# Side-chain edits in a minibinder against a bacterial EndoU protein

The target is a bacterial EndoU nuclease domain-containing protein from Bacillota.

Target sequence: MVHNADYSTVVTPDMENKILEGERVGSSNRIKGGHSPKINDANPKYSVEVQQTFPDGTKKIKFITEFPDGNVSKIKTSTIFPDNWSDAKIIDSIKQVGDGVPIGKRIADNSYLYRDIIDGVQIEVIKQGNNVIAGYPTGGGTTGLPTGFTSK

Starting binder sequence: LKPTAGTDDAEIIKHAAEFIETASSPEARALLIEVHGIYQRELEIDPVEELDDGDPPSGLSPEAQALNDAKFEELRVLSERRARVVAKIHAVLQ

Predicted structure:
């Protein structure tokens, strides 16, 4: 694995937290992100139900968490990285995908879509400039473009 | 296993079925049954997966979009009901 200093793609500390642990949306009880395999029932922060295990080792899960104000989240459906992927591997893989060639553009917020396979896992990354705004595994086999993106 | 005043809301929700078996009063048992049922319904509802930065994937027909919107609305309502039931459980356990 190459050093982080070799990437143009940027994952800020806040974005790292959103990708790995999930982030509360404003004052609502919704969660964005949450793709770390540490989101499991052995982690007391989460209550997790595995819905499907994909051939590439990723899993579709449903989870809830309690926020610092005591509110419990809405159920979040998420696809998590394989159990043996460390946080560092996840973030480095997202940066590697983001340094590739974009396959789509979203005009509404001037963002770009990247998709590639790293160690058998299909990953999508969305960037504004060099900054990641989303990074997640797809579960594999995705060929289309998400809402708002057109071919580039 | 028995819920206490220190039991987190998420833990009550996740383990409600186990807590039903050890509930100390009919009122606590009824509330635990209710929150368990709500959580089971939330687990059964399967909307199209959201992207981390917003809306569901493109390509949904108007009919599929309407169904998906209804799923998210039902999840919102269930979450609000669940919160109210858990608050009553805490009051009973004090």
């Amino acid at each position: 694995m190459v050093h982080n200093a070799d990437y143009s793609t940027v994952v800020t500390p806040d974005m790292e937290n959103k990708i790995l642990e999930g982030e509360r949306v404003g004052s609502s009880n919704r969660i964005k992100g949450g793709h770390s395999p540490k989101i499991n029932d052995a982690n007391p922060k989460y209550s997790v139900e595995v819905q499907q295990t994909f051939p590439d080792g990723t899993k579709k899960i449903k989870f809830i968490t309690e926020f610092p104000d005591g509110n419990v989240s809405k159920i979040k459906t998420s696809t998590i990285f394989p159990d043996n992927w460390s946080d560092a591997k996840i973030i480095d893989s997202i940066k590697q995908v983001g340094d590739g060639v974009p396959i789509g553009k979203r005009i509404a917020d001037n963002s770009y879509l990247y998709r590639d396979i790293i160690d058998g896992v299909q990953i999508e990354v969305i960037k504004q400039g060099n900054n990641v705004i989303a990074g997640y595994p797809t579960g594999g086999g995705t060929t289309g473009l998400p809402t708002g993106f057109t071919s580039k | 296993l028995k819920p206490t005043a220190g039991t987190d809301d998420a833990e009550i929700i996740k383990h409600a079925a186990e807590f039903i078996e050890t509930a100390s009063s009919p009122e606590a048992r009824a509330l635990l049954i209710e929150v368990h049922g709500i959580y089971q319904r939330e687990l059964e509802i399967d909307p199209v997966e959201e992207l981390d930065d917003g809306d569901p994937p493109s390509g949904l027909s108007p009919e599929a979009q309407a169904l998906n919107d209804a799923k998210f609305e039902e999840l919102r309502v269930l979450s609000e009901r669940r919160a109210r039931v858990v608050a009553k459980i805490h009051a009973v356990l004090q």

All structures here are computed models, and all binding outcomes are predicted from them rather than measured.

## The loops and helix 1

Q: What happens when binder loop residues change together, Asp8 to Ser and Asp55 to Phe?

A: This step is predicted to be strongly beneficial. Asp8 lies near the like-charged target Glu66, whereas Ser8 hydrogen-bonds to it. Asp55 has no stable contact, whereas Phe55 rests against target Arg106, Ala108 and Asp109. Less repulsion and more buried surface could both contribute, though their shares cannot be separated. Both edits enter the running best.

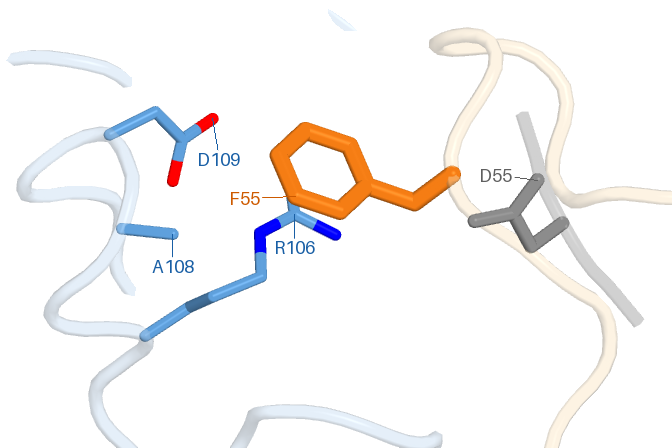
Asp55 to Phe, with the old side chain gray, the new one orange, and target Arg106, Ala108 and Asp109 blue. Dashes in these pictures mark polar contacts in a single prediction; the text counts only contacts that most of the models share.

Q: How does Leu51 to Asp fare, in the binder's long loop between helices 2 and 3?

A: It is predicted to be deleterious, and the running best stands. Leu51 grazes target Arg106, Ile126, Tyr136 and Pro146, while Asp51 finds no lasting partner. Nearby, binder Ser58 and Gly59 lose contacts with target Pro146 and Thr147. A short, charged side chain probably suits this largely nonpolar patch poorly.

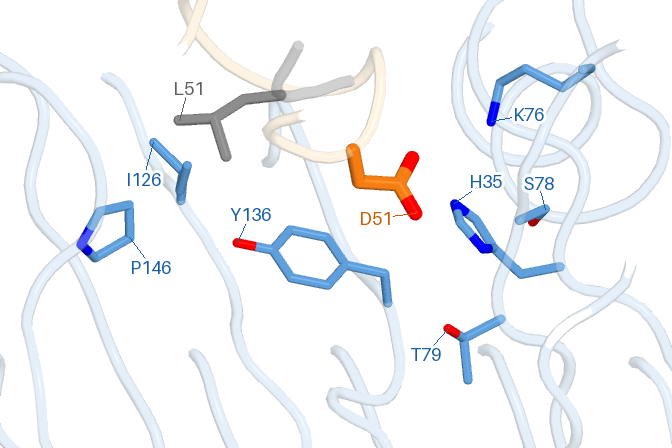
Leu51 to Asp, near target residues including Ile126, Tyr136 and Pro146.

Q: What about Ile13 to Met, in the binder's helix 1?

A: The edit is predicted to be deleterious, so Ile13 stays. Isoleucine touches target Ile64 and Val72, but methionine keeps only Ile64. The branched shape may fit this hydrophobic surface better than a flexible chain does.

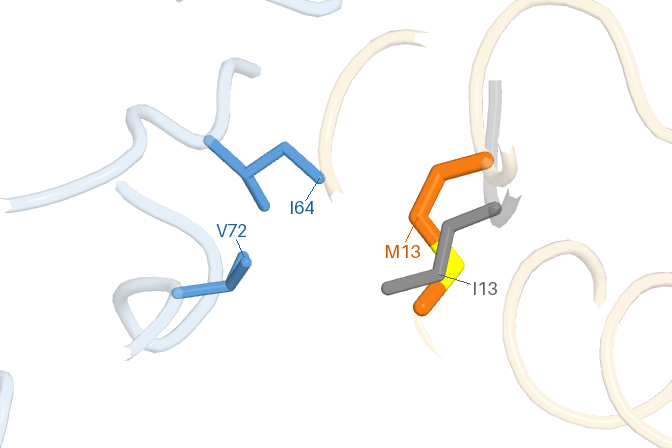
Ile13 to Met, beside target Ile64 and Val72.

## Around helix 2

Q: What does Leu43 to Met do in the binder's helix 2?

A: It is predicted to be deleterious and is not kept. Either residue lies against target Glu49, Lys62 and Ile75, with a backbone hydrogen bond to Lys62. Binder Leu75 loses touch with target Ile75, but the contacts at the edited position do not explain the result.

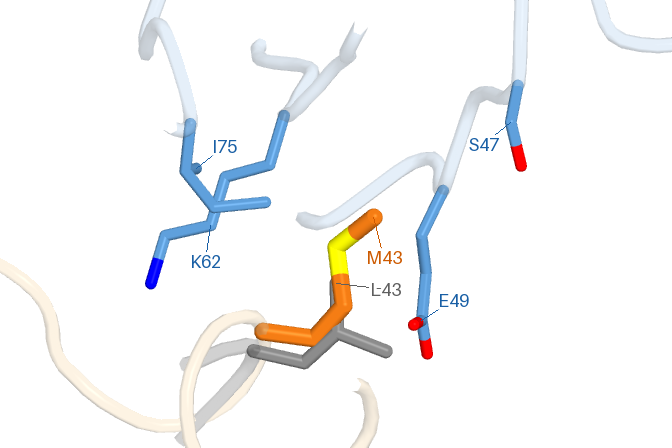
Leu43 to Met, with target Ser47, Glu49, Lys62 and Ile75.

Q: And the neighboring binder edit Glu42 to Lys?

A: This charge reversal is predicted to be strongly deleterious, and Glu42 remains. Glutamate rests on target Ile75. With lysine, the binder cannot be placed reliably, so its new contacts are unknown. Repulsion from nearby target Lys74 is one possible cause.

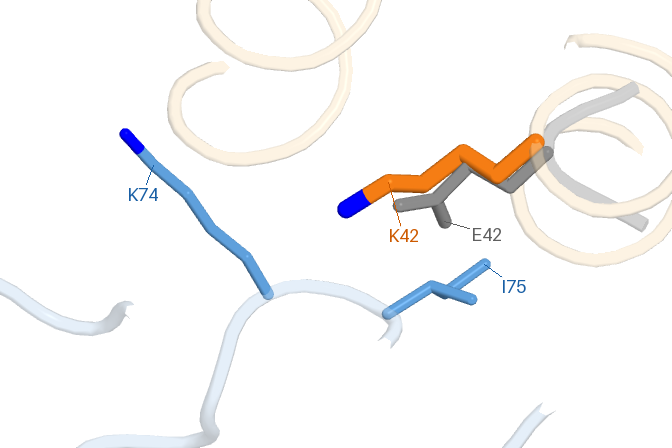
Glu42 to Lys, near target Lys74 and Ile75.

Q: What follows from Glu42 to Met, paired with Pro57 to Gly in the binder's long loop?

A: The pair is predicted to be strongly deleterious, and both edits are dropped. In the running best, Glu42 meets target Ile75 and Pro57 brushes target Thr147; the variant's modelled placement is too uncertain to interpret. Removal of Glu42 is shared with the previous step, which suggests that glutamate matters, although glycine may also loosen the loop.

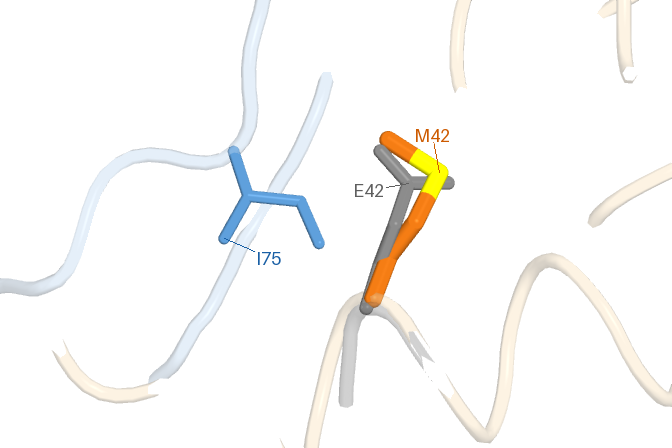
Glu42 to Met, beside target Ile75.

## Helices 1 and 3 and the long loop

Q: How does the binder respond to Phe55 to Trp in the loop, with Ser79 to Asn in helix 3?

A: Together they are predicted to be deleterious, leaving the running best unchanged. Trp55 covers target Arg106, Ala108 and Asp109, as Phe55 does. Ser79 only skims target Lys74, while Asn79 sits against it and hydrogen-bonds to target Asn29. However, binder Ser8, Lys14 and Tyr39 lose hydrogen bonds to target Glu66, Tyr46 and Ser47, respectively, which may outweigh the local gain.

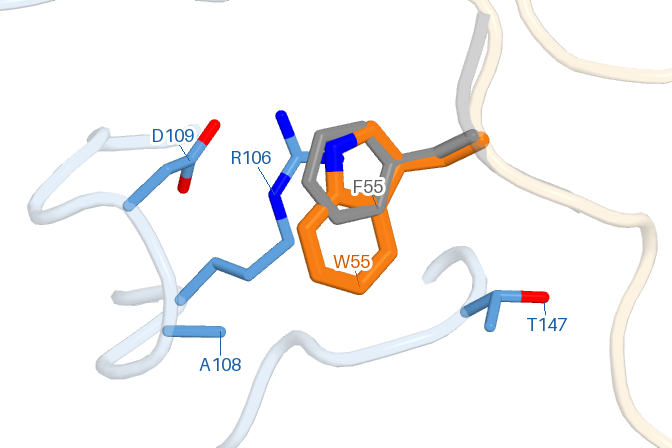
Phe55 to Trp, with target Arg106, Ala108, Asp109 and Thr147.

Q: What is the effect of Ala10 to Leu, in the binder's helix 1?

A: It is predicted to be beneficial and joins the running best. Alanine reaches only target Glu66. Leucine keeps that contact and its backbone hydrogen bond, and extends to target Lys45, Tyr46, Ile64 and Thr65. Binder Lys14 also gains contacts with target Asp41, Asn43 and Tyr46. The larger hydrophobic side chain probably fills space that alanine leaves open.

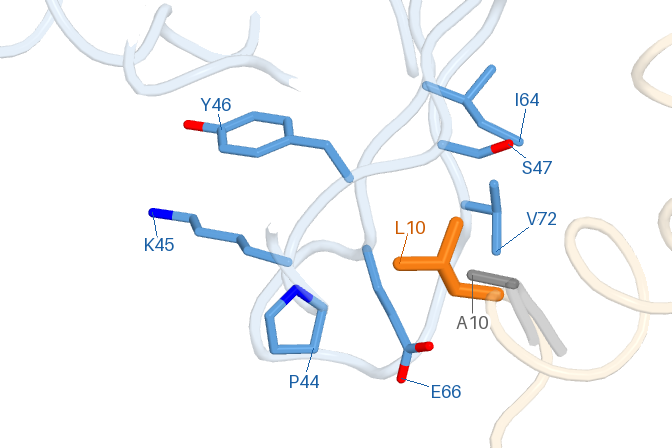
Ala10 to Leu, among target residues including Lys45, Tyr46, Ile64 and Glu66.

Q: What about Glu50 to Lys, in the binder's long loop?

A: The edit is predicted to be neutral and is not carried forward. A salt bridge with target Arg30 gives way to like charges close together. The contacts do not explain this tolerance, though exposure to water could weaken both interactions.

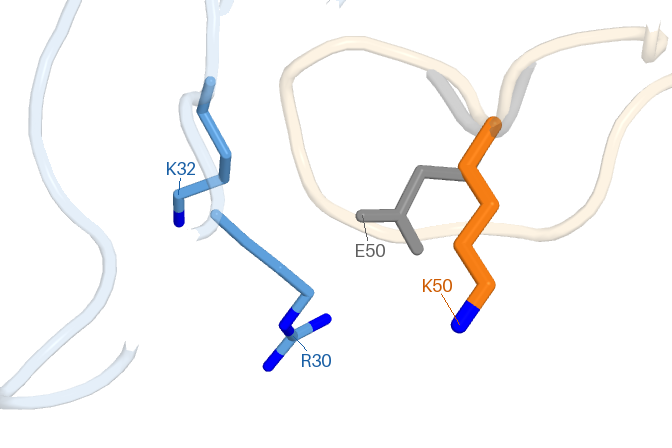
Glu50 to Lys, near target Arg30 and Lys32.

Q: How does Arg82 to Lys fare, in the binder's helix 3?

A: It is predicted to be neutral, and the running best keeps Arg82. Arginine hydrogen-bonds to the backbone of target Ser73, while the shorter lysine makes no persistent contact. That bond seems to contribute little.

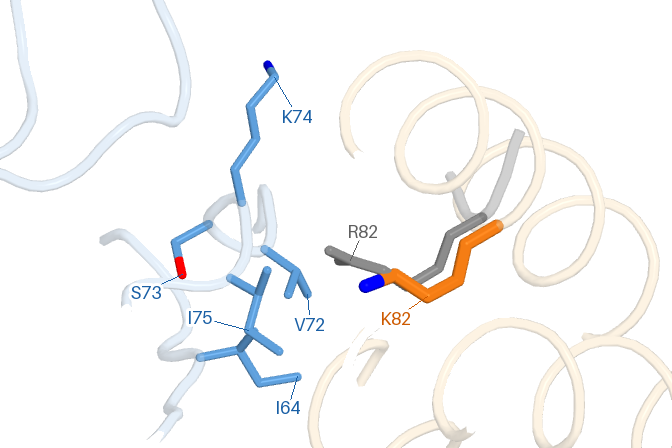
Arg82 to Lys, near target residues including Val72, Ser73 and Lys74.

Q: What does Lys14 to Thr do in the binder's helix 1?

A: This edit is predicted to be deleterious, so Lys14 stays. Lysine forms a salt bridge with target Asp41 and hydrogen-bonds to the backbone of target Asp41, Asn43 and Tyr46. Threonine touches only target Ser47, and binder Leu10 and Ile13 lose contacts too. Lysine's reach and positive charge appear to suit this oxygen-rich target loop.

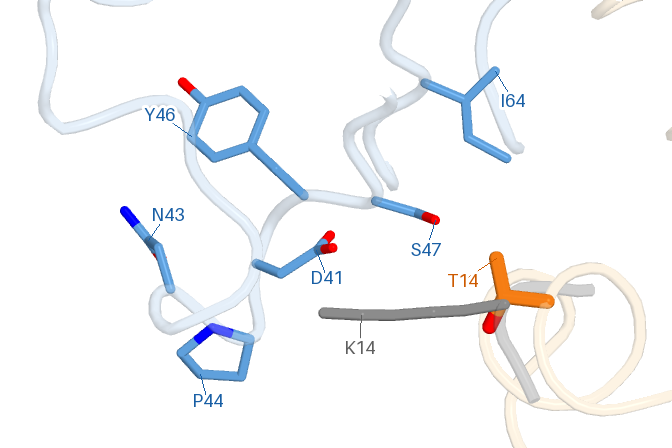
Lys14 to Thr, with target residues including Asp41, Asn43, Tyr46 and Ser47.

## Loop positions and the adjoining helices

Q: What comes of Asp9 to Glu in the binder's helix 1, with Ser58 to Gly in its long loop?

A: The step is predicted to be neutral, and neither edit is kept. Glu9 settles against target Val72, which Asp9 only grazes. Gly58 gives up serine's packing against target Pro146 and Thr147 but retains the backbone hydrogen bond to Thr147, which needs no side chain. Gains and losses may cancel.

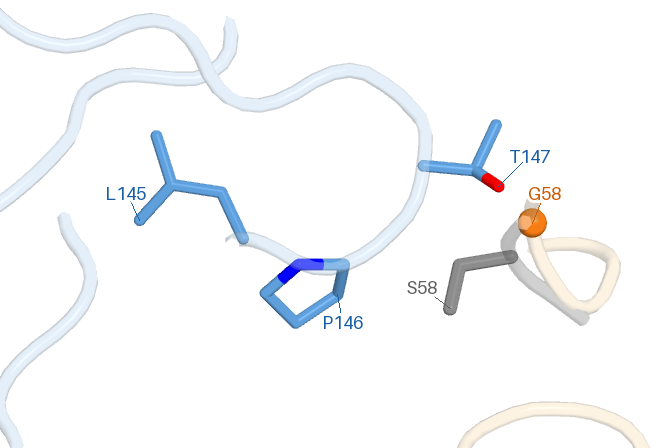
Ser58 to Gly, beside target Leu145, Pro146 and Thr147.

Q: And Leu51 to Tyr with Phe55 to Tyr, both in the binder's long loop?

A: These are predicted to be neutral together, so the running best stands. Tyr51 meets target Pro146 as leucine does. Tyr55 keeps phenylalanine's contacts with target Arg106 and Asp109, though not Ala108. The rings plausibly preserve enough nonpolar surface.

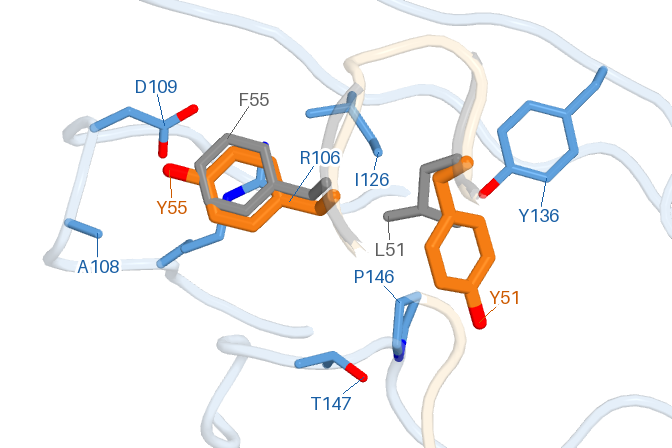
Leu51 to Tyr and Phe55 to Tyr, with target residues including Arg106, Asp109 and Pro146.

Q: What happens with Thr7 to Met in the binder's opening loop, alongside Leu43 to Met in helix 2?

A: The combination is predicted to be neutral and is not adopted. Neither residue at binder position 7 holds a target contact, and Met43 retains leucine's contacts with target Glu49, Lys62 and Ile75. Met43 alone is predicted to be deleterious in the earlier design, but here Leu10 and Met7 are also present. The contacts leave the difference unexplained.

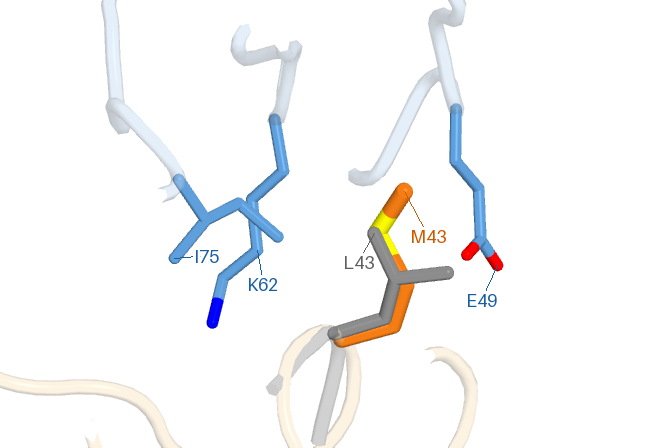
Leu43 to Met, against target Glu49, Lys62 and Ile75.

Q: How does Ile45 to Asp in the binder's long loop fare with Arg82 to Gln in helix 3?

A: The pair is predicted to be deleterious and is dropped. Asp45 keeps isoleucine's backbone hydrogen bond to target Lys62, while Gln82 loses the bond to target Ser73. Binder Lys14 also loses its salt bridge with target Asp41. Since Lys82 gives up the Ser73 bond without evident cost, Asp45 may be responsible, but neither edit is tested alone.

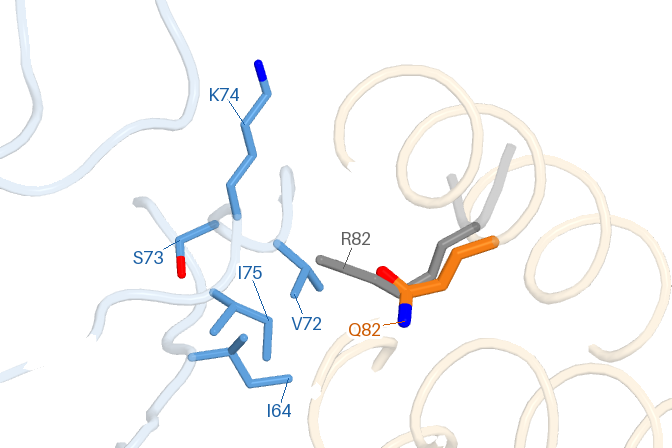
Arg82 to Gln, near target residues including Val72, Ser73 and Lys74.

## The whole interface

The best design overall carries Asp8 to Ser, Ala10 to Leu and Asp55 to Phe, which together are predicted to be strongly beneficial relative to the start.

Final binder sequence: LKPTAGTSDLEIIKHAAEFIETASSPEARALLIEVHGIYQRELEIDPVEELDDGFPPSGLSPEAQALNDAKFEELRVLSERRARVVAKIHAVLQ

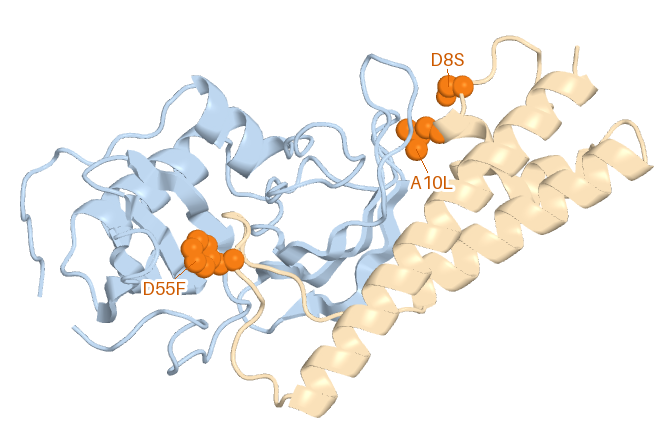
The final complex, with the target pale blue, the binder pale orange, and side chains that differ from the start as orange spheres.

On the binder's helix 1, the predictions favor hydrophobic Leu10 and branched Ile13 around target Ile64, with long, positive Lys14 reaching target Asp41. On helix 2, they favor acidic Glu42 and, less firmly, Leu43 beside target Ile75. In the loops, they favor small, polar Ser8 near target Glu66 together with aromatic Phe55 near target Arg106, plus a bulky residue at binder position 51 against target Pro146.

Binder positions 50 and 82 tolerate lysine. The predictions argue most strongly against replacing Glu42, and also against Asp51, Met13 and Thr14 in the binder. Trp55 with Asn79, and Asp45 with Gln82, are disfavored as pairs.